# Reshaping a minibinder for a PTS EIIA protein

Our target was a bacterial PTS EIIA type-2 domain-containing protein.

Target sequence: MSFLARLRPELVHVAPPWRTFGATVTGLVDSLVSAGTLDAEVRDDAVRAVMTREDESSTALLDIGVGVPHARLAGLRQAVVALAVSRAGLYEPVPTVPVATVALVLSPPSATADHLRILTDIATLLRSPELRAALLAAPDADAALAALGTHARAIPSR

Starting minibinder: MREEVEEEFEEYLRLLIKYAEKVEKLEKKGLIDADAVDKVVDRADKILFNLAALLGYLERKASQ

Co-folded model of the target and the binder:
Amino acid sequence: MSFLARLRPELVHVAPPWRTFGATVTGLVDSLVSAGTLDAEVRDDAVRAVMTREDESSTALLDIGVGVPHARLAGLRQAVVALAVSRAGLYEPVPTVPVATVALVLSPPSATADHLRILTDIATLLRSPELRAALLAAPDADAALAALGTHARAIPSR
Amino acid sequence: MREEVEEEFEEYLRLLIKYAEKVEKLEKKGLIDADAVDKVVDRADKILFNLAALLGYLERKASQ
Repeated sequence: MSFLARLRPELVHVAPPWRTFGATVTGLVDSLVSAGTLDAEVRDDAVRAVMTREDESSTALLDIGVGVPHARLAGLRQAVVALAVSRAGLYEPVPTVPVATVALVLSPPSATADHLRILTDIATLLRSPELRAALLAAPDADAALAALGTHARAIPSR
Repeated sequence: MREEVEEEFEEYLRLLIKYAEKVEKLEKKGLIDADAVDKVVDRADKILFNLAALLGYLERKASQ
């Protein structure tokens, strides 16, 4: 299942007030809980797992301003995804180098190929400078999803 | 040159997915255990992001 197929408007955040990695991860995890795609009782574990994974090796793609915070987490039935975009930047993994697009991924431990498939889809899709520009220009979640849909039709997905 | 580097990165990502599918098949057949699968997935994850960072470095050098 593709990255785009796992998104809904309530899981896409345009210009949220988040300005640190922690605030961005927490905000995206909370949106998964509010949308009913993540159980509230695993919320703290999800945030901690993502922080732990990021501490092991950064998931920031600095050349394109994209971050892919992610973790495998017990208690999930399926992989879930949330997206944030902000021209103001969401966090700076290196001073003066902002990450402006963040895709959060949480996967059950048994979802081995699916986990890698989702990460690969994100890394491939978001390398499009046209898509990144369209996401940063989007006025709301529906416009951001429309931009993703347009680019997904141009790039074969499996 | 930039296009060629991006094509190699995408080819690597396709091979990574095929590798992950093979590892899943071996686990379902009982030929490797869940701990071995977990280590493979963790390593593949980190290699993915290391290569993506290297791609960005190579593209910057090529544009200089």

All structures and outcomes here were model predictions, so experiments might tell a different story.

## Step 1: I17V and L55I

We began with I17V and L55I, which left the modelled interface about as good as before. On the binder's first helix, Val17 kept isoleucine's contact with target Arg117 and added Thr120. On the second, Ile55 lost leucine's contact with target Arg127. The starting design remained the running best.

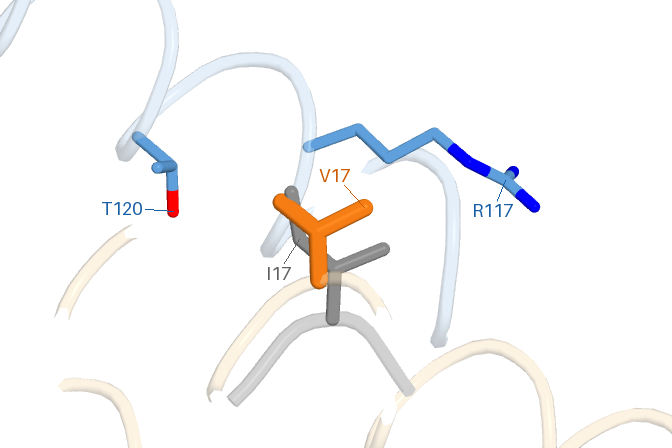
I17V beside target Arg117 and Thr120, with the old side chain gray, the new one orange and target residues blue. These views use one predicted model apiece and draw its polar contacts as dashes; the text goes by what most predictions agree on, which may be fewer bonds.

## Step 2: E10R and E21Q

The swaps E10R and E21Q were predicted to be harmless, without benefit. Binder position 10 lost a faint contact with target Thr124, and neutral Gln21 gave up a salt bridge to target Arg117, suggesting that this bridge mattered little. Neither swap was kept.

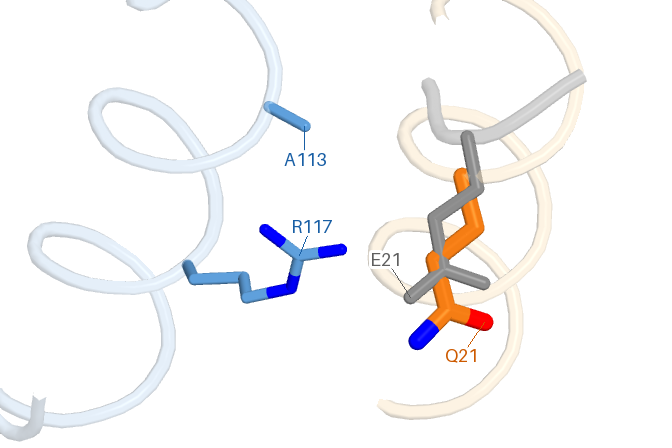
E21Q with target Ala113 and Arg117.

## Step 3: E6L and A44L

Next came E6L and A44L, together expected to enhance affinity greatly. Binder position 6 had no lasting target contact before or after. Position 44 lay against target Leu116 in both designs, and leucine plausibly covered that hydrophobic side chain better than alanine, though neither swap was tested alone. Both entered the running best.

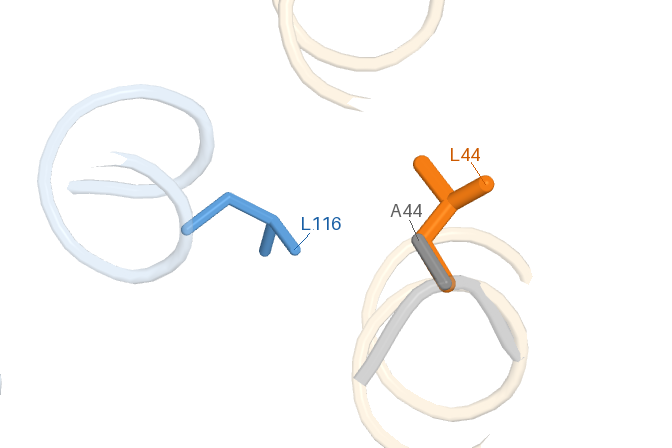
A44L with target Leu116.

## Step 4: E10I and L13N

With E10I and L13N, the modelled interface improved. The binder's Ile10 settled against target Thr124, which glutamate had only grazed. Its Asn13 kept leucine's contact with target Thr120 and added a hydrogen bond to Thr124. Threonine offers both a methyl and a hydroxyl, so this mixed pair may have suited it. Both swaps were carried forward.

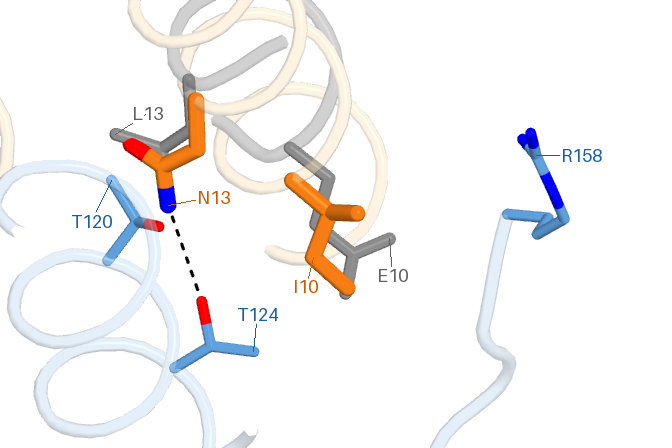
L13N and E10I with target Thr120, Thr124 and Arg158.

## Step 5: I17W and E24Y

I17W and E24Y were predicted to be very harmful, and were discarded. Binder Ile17 had rested on target Leu116 and Arg117, while binder Glu24 had hydrogen-bonded to the target backbone at Thr112 and Ala113. The aromatic rings may have been too bulky, but the variant could not be placed reliably, leaving no new contacts to inspect.

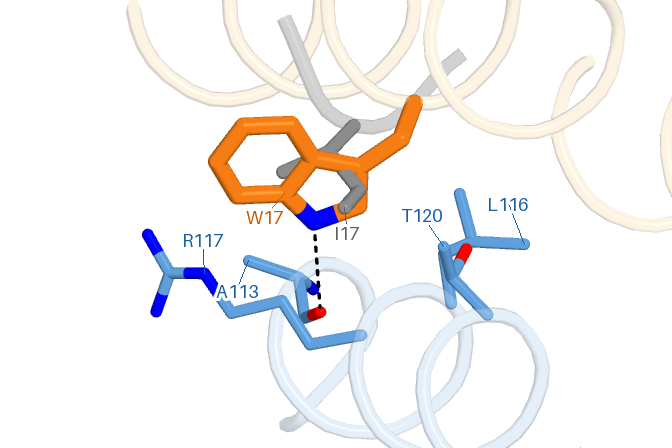
I17W with target Ala113, Leu116, Arg117 and Thr120.

## Step 6: I17V and D45E

Pairing I17V with D45E was predicted to be helpful. Like aspartate, binder Glu45 formed a salt bridge with target Arg53 and a hydrogen bond with His70. Being one carbon longer, it also hydrogen-bonded to target His115 and reached Leu119. Binder Val17 added target Thr120, but had brought no evident gain in step 1, making Glu45 the likelier contributor. Both joined the running best.

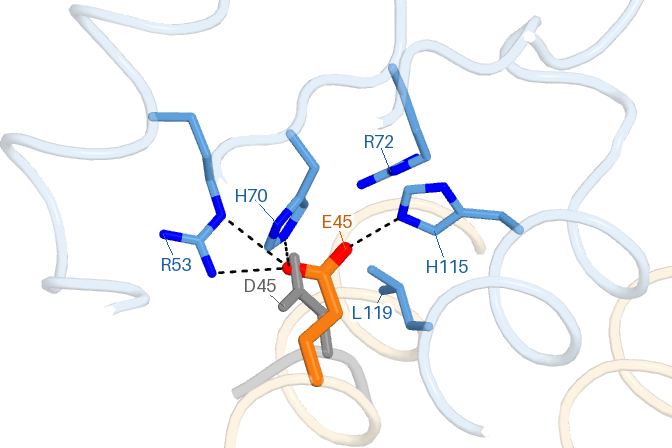
D45E with target Arg53, His70, His115 and Leu119.

## Step 7: V41A and E45D

The modelled interface deteriorated sharply with V41A and E45D. Shortening binder residue 45 removed its contacts with target His115 and Leu119, and the binder shifted, although its Ala41 still met target Arg72. Reach at position 45 again seemed important, but the smaller residue 41 may have shared the blame. Neither was kept.

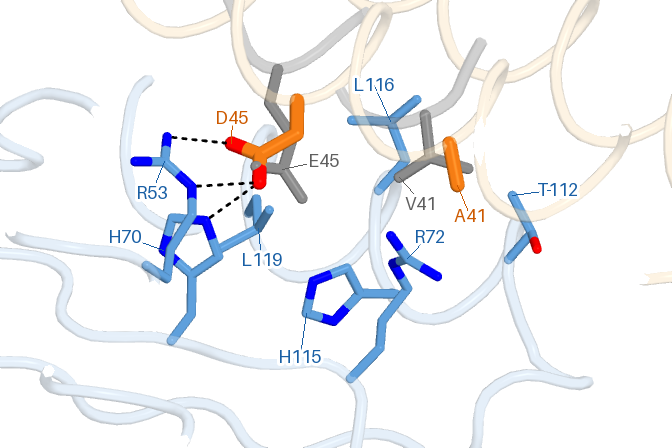
E45D and V41A with target Arg53, His70, Arg72, His115 and Leu119.

## Step 8: F9L and E24R

F9L and E24R were expected to reduce affinity and were dropped. Binder position 9 traded target Ala123 for Thr124. The binder's Arg24 leaned on target Ser110 and lost glutamate's backbone hydrogen bonds to Thr112 and Ala113, probably because arginine's side chain cannot accept bonds from backbone amides.

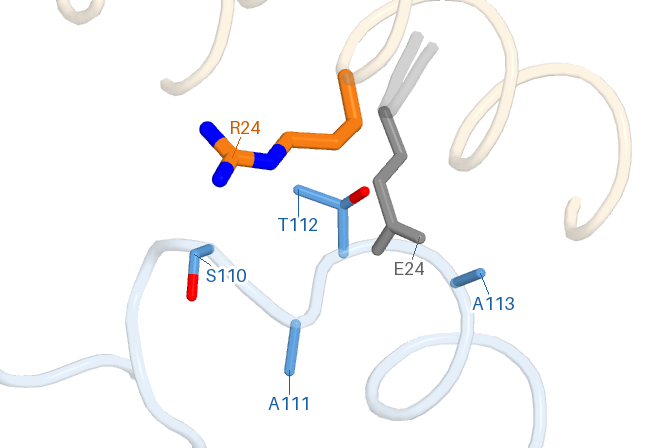
E24R with target Ser110, Ala111, Thr112 and Ala113.

## Step 9: E27Q and E45Q

After E27Q and E45Q, predicted affinity was essentially unchanged, so the running best stood. Binder Gln45 lost the salt bridge to target Arg53 but still reached His70, His115 and Leu119. Length and hydrogen bonding may therefore have mattered more than charge, although binder Gln27 could have compensated through new hydrogen bonds to target Thr112 and the Pro109 backbone.

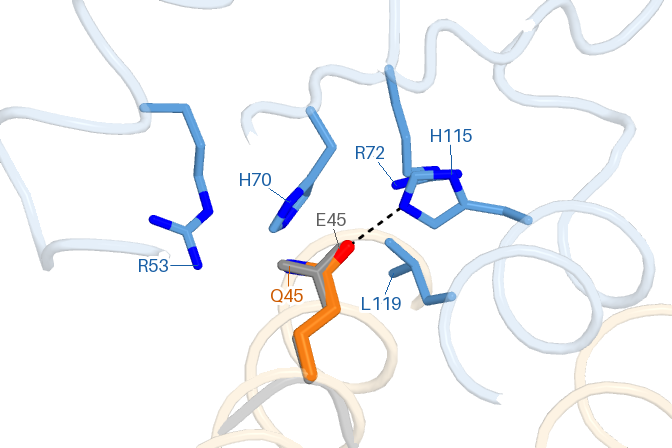
E45Q with target Arg53, His70, His115 and Leu119.

## Step 10: V41S and E59Y

The combination of V41S and E59Y was expected to reduce affinity substantially. Binder Ser41 only brushed target Arg72, where valine had packed, and binder Asp38 lost its salt bridge to that arginine. The binder's Tyr59 could not replace glutamate's bridge to target Arg127. Either site could have explained the decline, and both swaps were rejected.

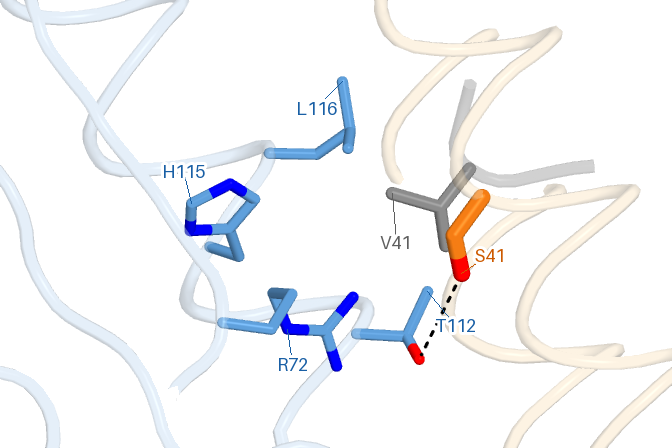
V41S with target Arg72, Thr112, His115 and Leu116.

## Step 11: A52E and Y57P

A52E and Y57P were predicted to be harmful and went no further. Binder Glu52 kept alanine's contact with target Leu61 and added Ala123 and Arg127, while position 57 still skimmed target Asp63. Those contacts did not explain the loss. Proline may have disturbed the helix, or the new charge may have sat poorly against nonpolar neighbours.

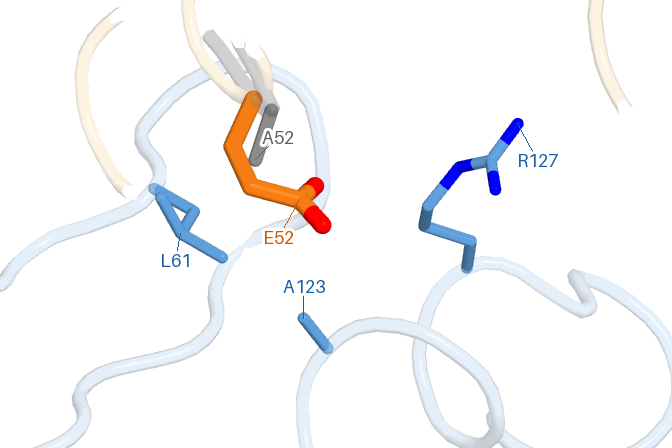
A52E with target Leu61, Ala123 and Arg127.

## Step 12: N13A and K18R

With N13A and K18R, the modelled interface held level, and neither was adopted. Binder Ala13 stayed against target Thr120 without the hydrogen bond to Thr124, and position 18 remained out of steady contact. The hydrogen bond we saw appear in step 4 thus looked dispensable.

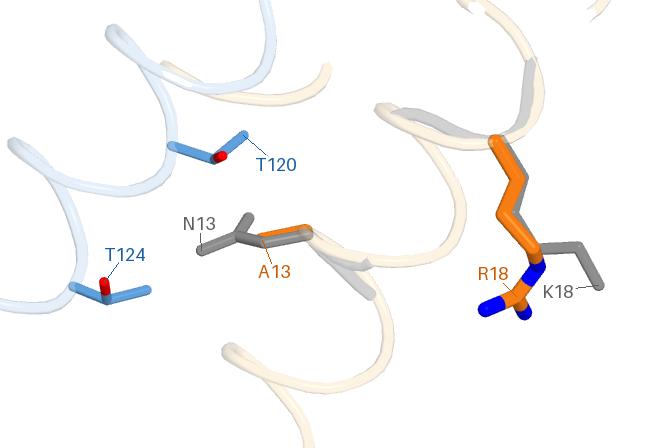
N13A and K18R with target Thr120 and Thr124.

## Step 13: V17A and E45T

V17A and E45T made the modelled interface deteriorate severely. Binder Ala17 lost valine's hold on target Leu116, Arg117 and Thr120. The binder's Thr45 retained target Leu119 but lost Arg53, His70 and His115. Both side chains were probably too short, and the running best stayed as it was.

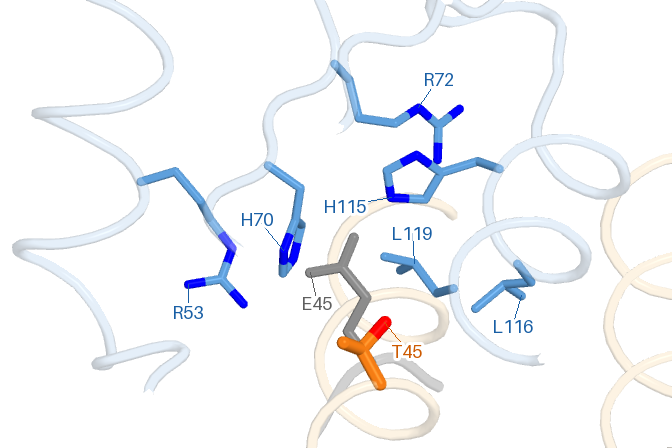
E45T with target Arg53, His70, His115 and Leu119.

## Step 14: E11Y and D38S

E11Y with D38S was predicted to be harmless, though neither was retained. Binder position 11 lost a glancing contact with target Arg158, and Ser38 gave up aspartate's salt bridge to target Arg72. Looking back, losing that bridge probably did not by itself explain step 10.

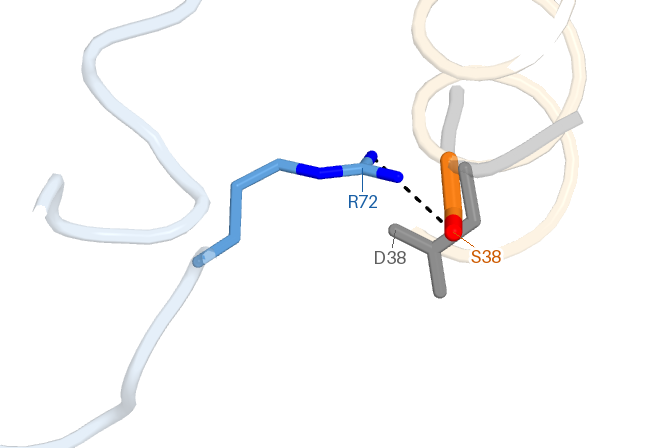
D38S with target Arg72.

## Step 15: F9L and V17E

Together, F9L and V17E were expected to reduce affinity greatly. Binder Leu9 only grazed target Ala123, where phenylalanine had rested. The binder's Glu17 hydrogen-bonded to target Thr120, but lost Leu116 and brought negative charge near Asp121. Lost hydrophobic contact and repulsion plausibly outweighed the new bond, and the pair was set aside.

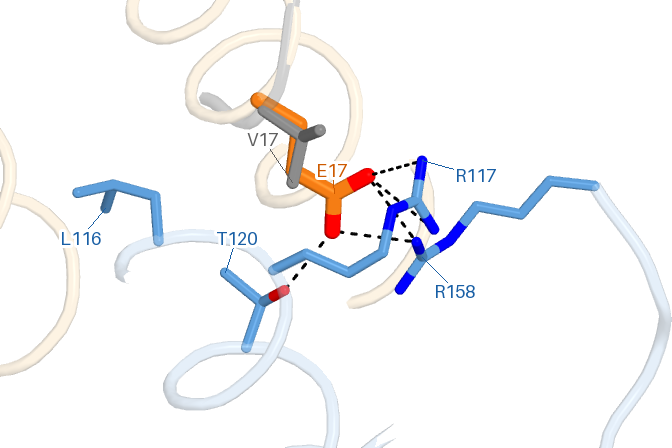
V17E with target Leu116, Arg117 and Thr120.

## Step 16: E7A and I10V

E7A and I10V made no appreciable difference to predicted affinity, so the running best remained. Binder position 7 had no stable target partner either way. Its neighbour Val10 met target Thr124 more loosely than isoleucine had, suggesting that snug packing there was optional.

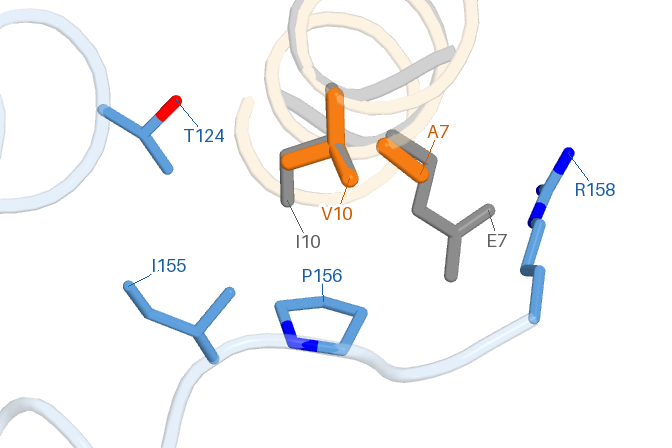
I10V and E7A with target Thr124, Ile155 and Pro156.

## Step 17: F9L and R60K

F9L, now with R60K, was predicted to be harmful, and both were dropped. Binder position 60 kept its charge and its faint contact with target Asp63, whereas Leu9 lost the ring's packing on target Ala123. Every design carrying F9L had fared worse, pointing to a preference for phenylalanine's broad surface.

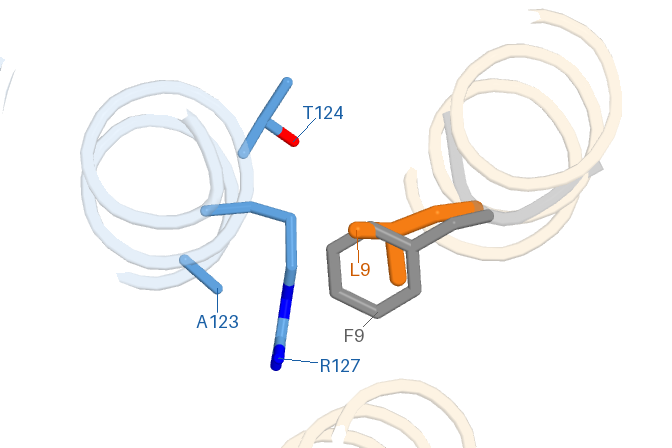
F9L with target Ala123, Thr124 and Arg127.

## Step 18: D42R and I47A

D42R and I47A were expected to enhance affinity, and both entered the running best. Binder Asp42 had only skimmed target Arg72, and in some models lay near the like-charged Glu56. Arginine formed a salt bridge with target Glu56 and lay against Arg53 despite their shared charge. Binder position 47 made no steady target contact either way, so the charge reversal seemed the likelier cause.

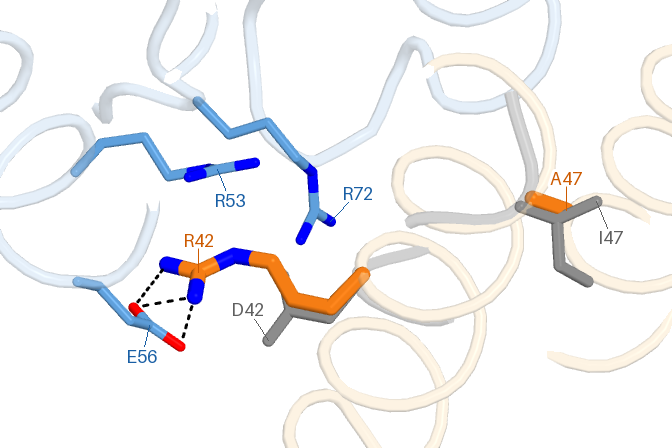
D42R and I47A with target Arg53, Glu56 and Arg72.

## Step 19: V5L and G56I

With V5L and G56I, the modelled interface neither improved nor deteriorated, and neither swap was kept. Binder Ile56 gained packing on target Leu61 and Ile64 that glycine had lacked, while position 5 lost a faint contact with target Arg127. Binder Phe9 and Leu48 also lost target Arg127 and Ala123, respectively, perhaps cancelling the gain.

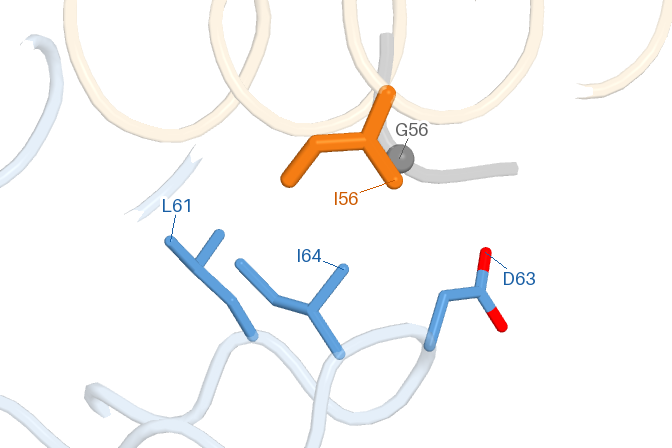
G56I with target Leu61, Asp63 and Ile64.

## What this target wanted

The overall best came from step 18 and carried E6L, E10I, L13N, I17V, D42R, A44L, D45E and I47A. Its interface was confidently modelled and predicted to be far better than the starting one.

Final sequence: MREEVLEEFIEYNRLLVKYAEKVEKLEKKGLIDADAVDKVVRRLEKALFNLAALLGYLERKASQ

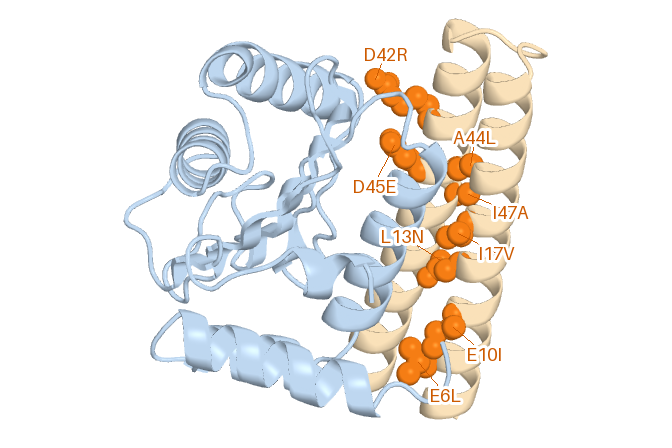
The final complex, with the target pale blue, the binder pale orange and side chains changed from the start as orange spheres.

The predictions favored hydrophobic binder residues along the target helix running through Leu116 and Ala123: leucine at 44, valine or isoleucine at 17, and phenylalanine at 9. Binder Leu48 and Phe49 extended that surface over target Leu119 and Leu61, but were never varied.

Around it, they favored a long hydrogen-bonding side chain at binder position 45, glutamate or glutamine, to reach target His70 and His115. They also favored the binder's Glu24 against the target backbone, its Arg42 opposite target Glu56, and keeping its Val41 and Glu59 beside target Arg72 and Arg127. Binder positions 10, 13, 21 and 38 were more forgiving.

Designs were predicted to suffer with a short residue at binder position 45, a tiny, bulky or acidic one at 17, a smaller one at 41, leucine at 9, arginine or tyrosine at 24, or glutamate at 52 alongside proline at 57. Because swaps always came in pairs, each single-position preference remained an inference.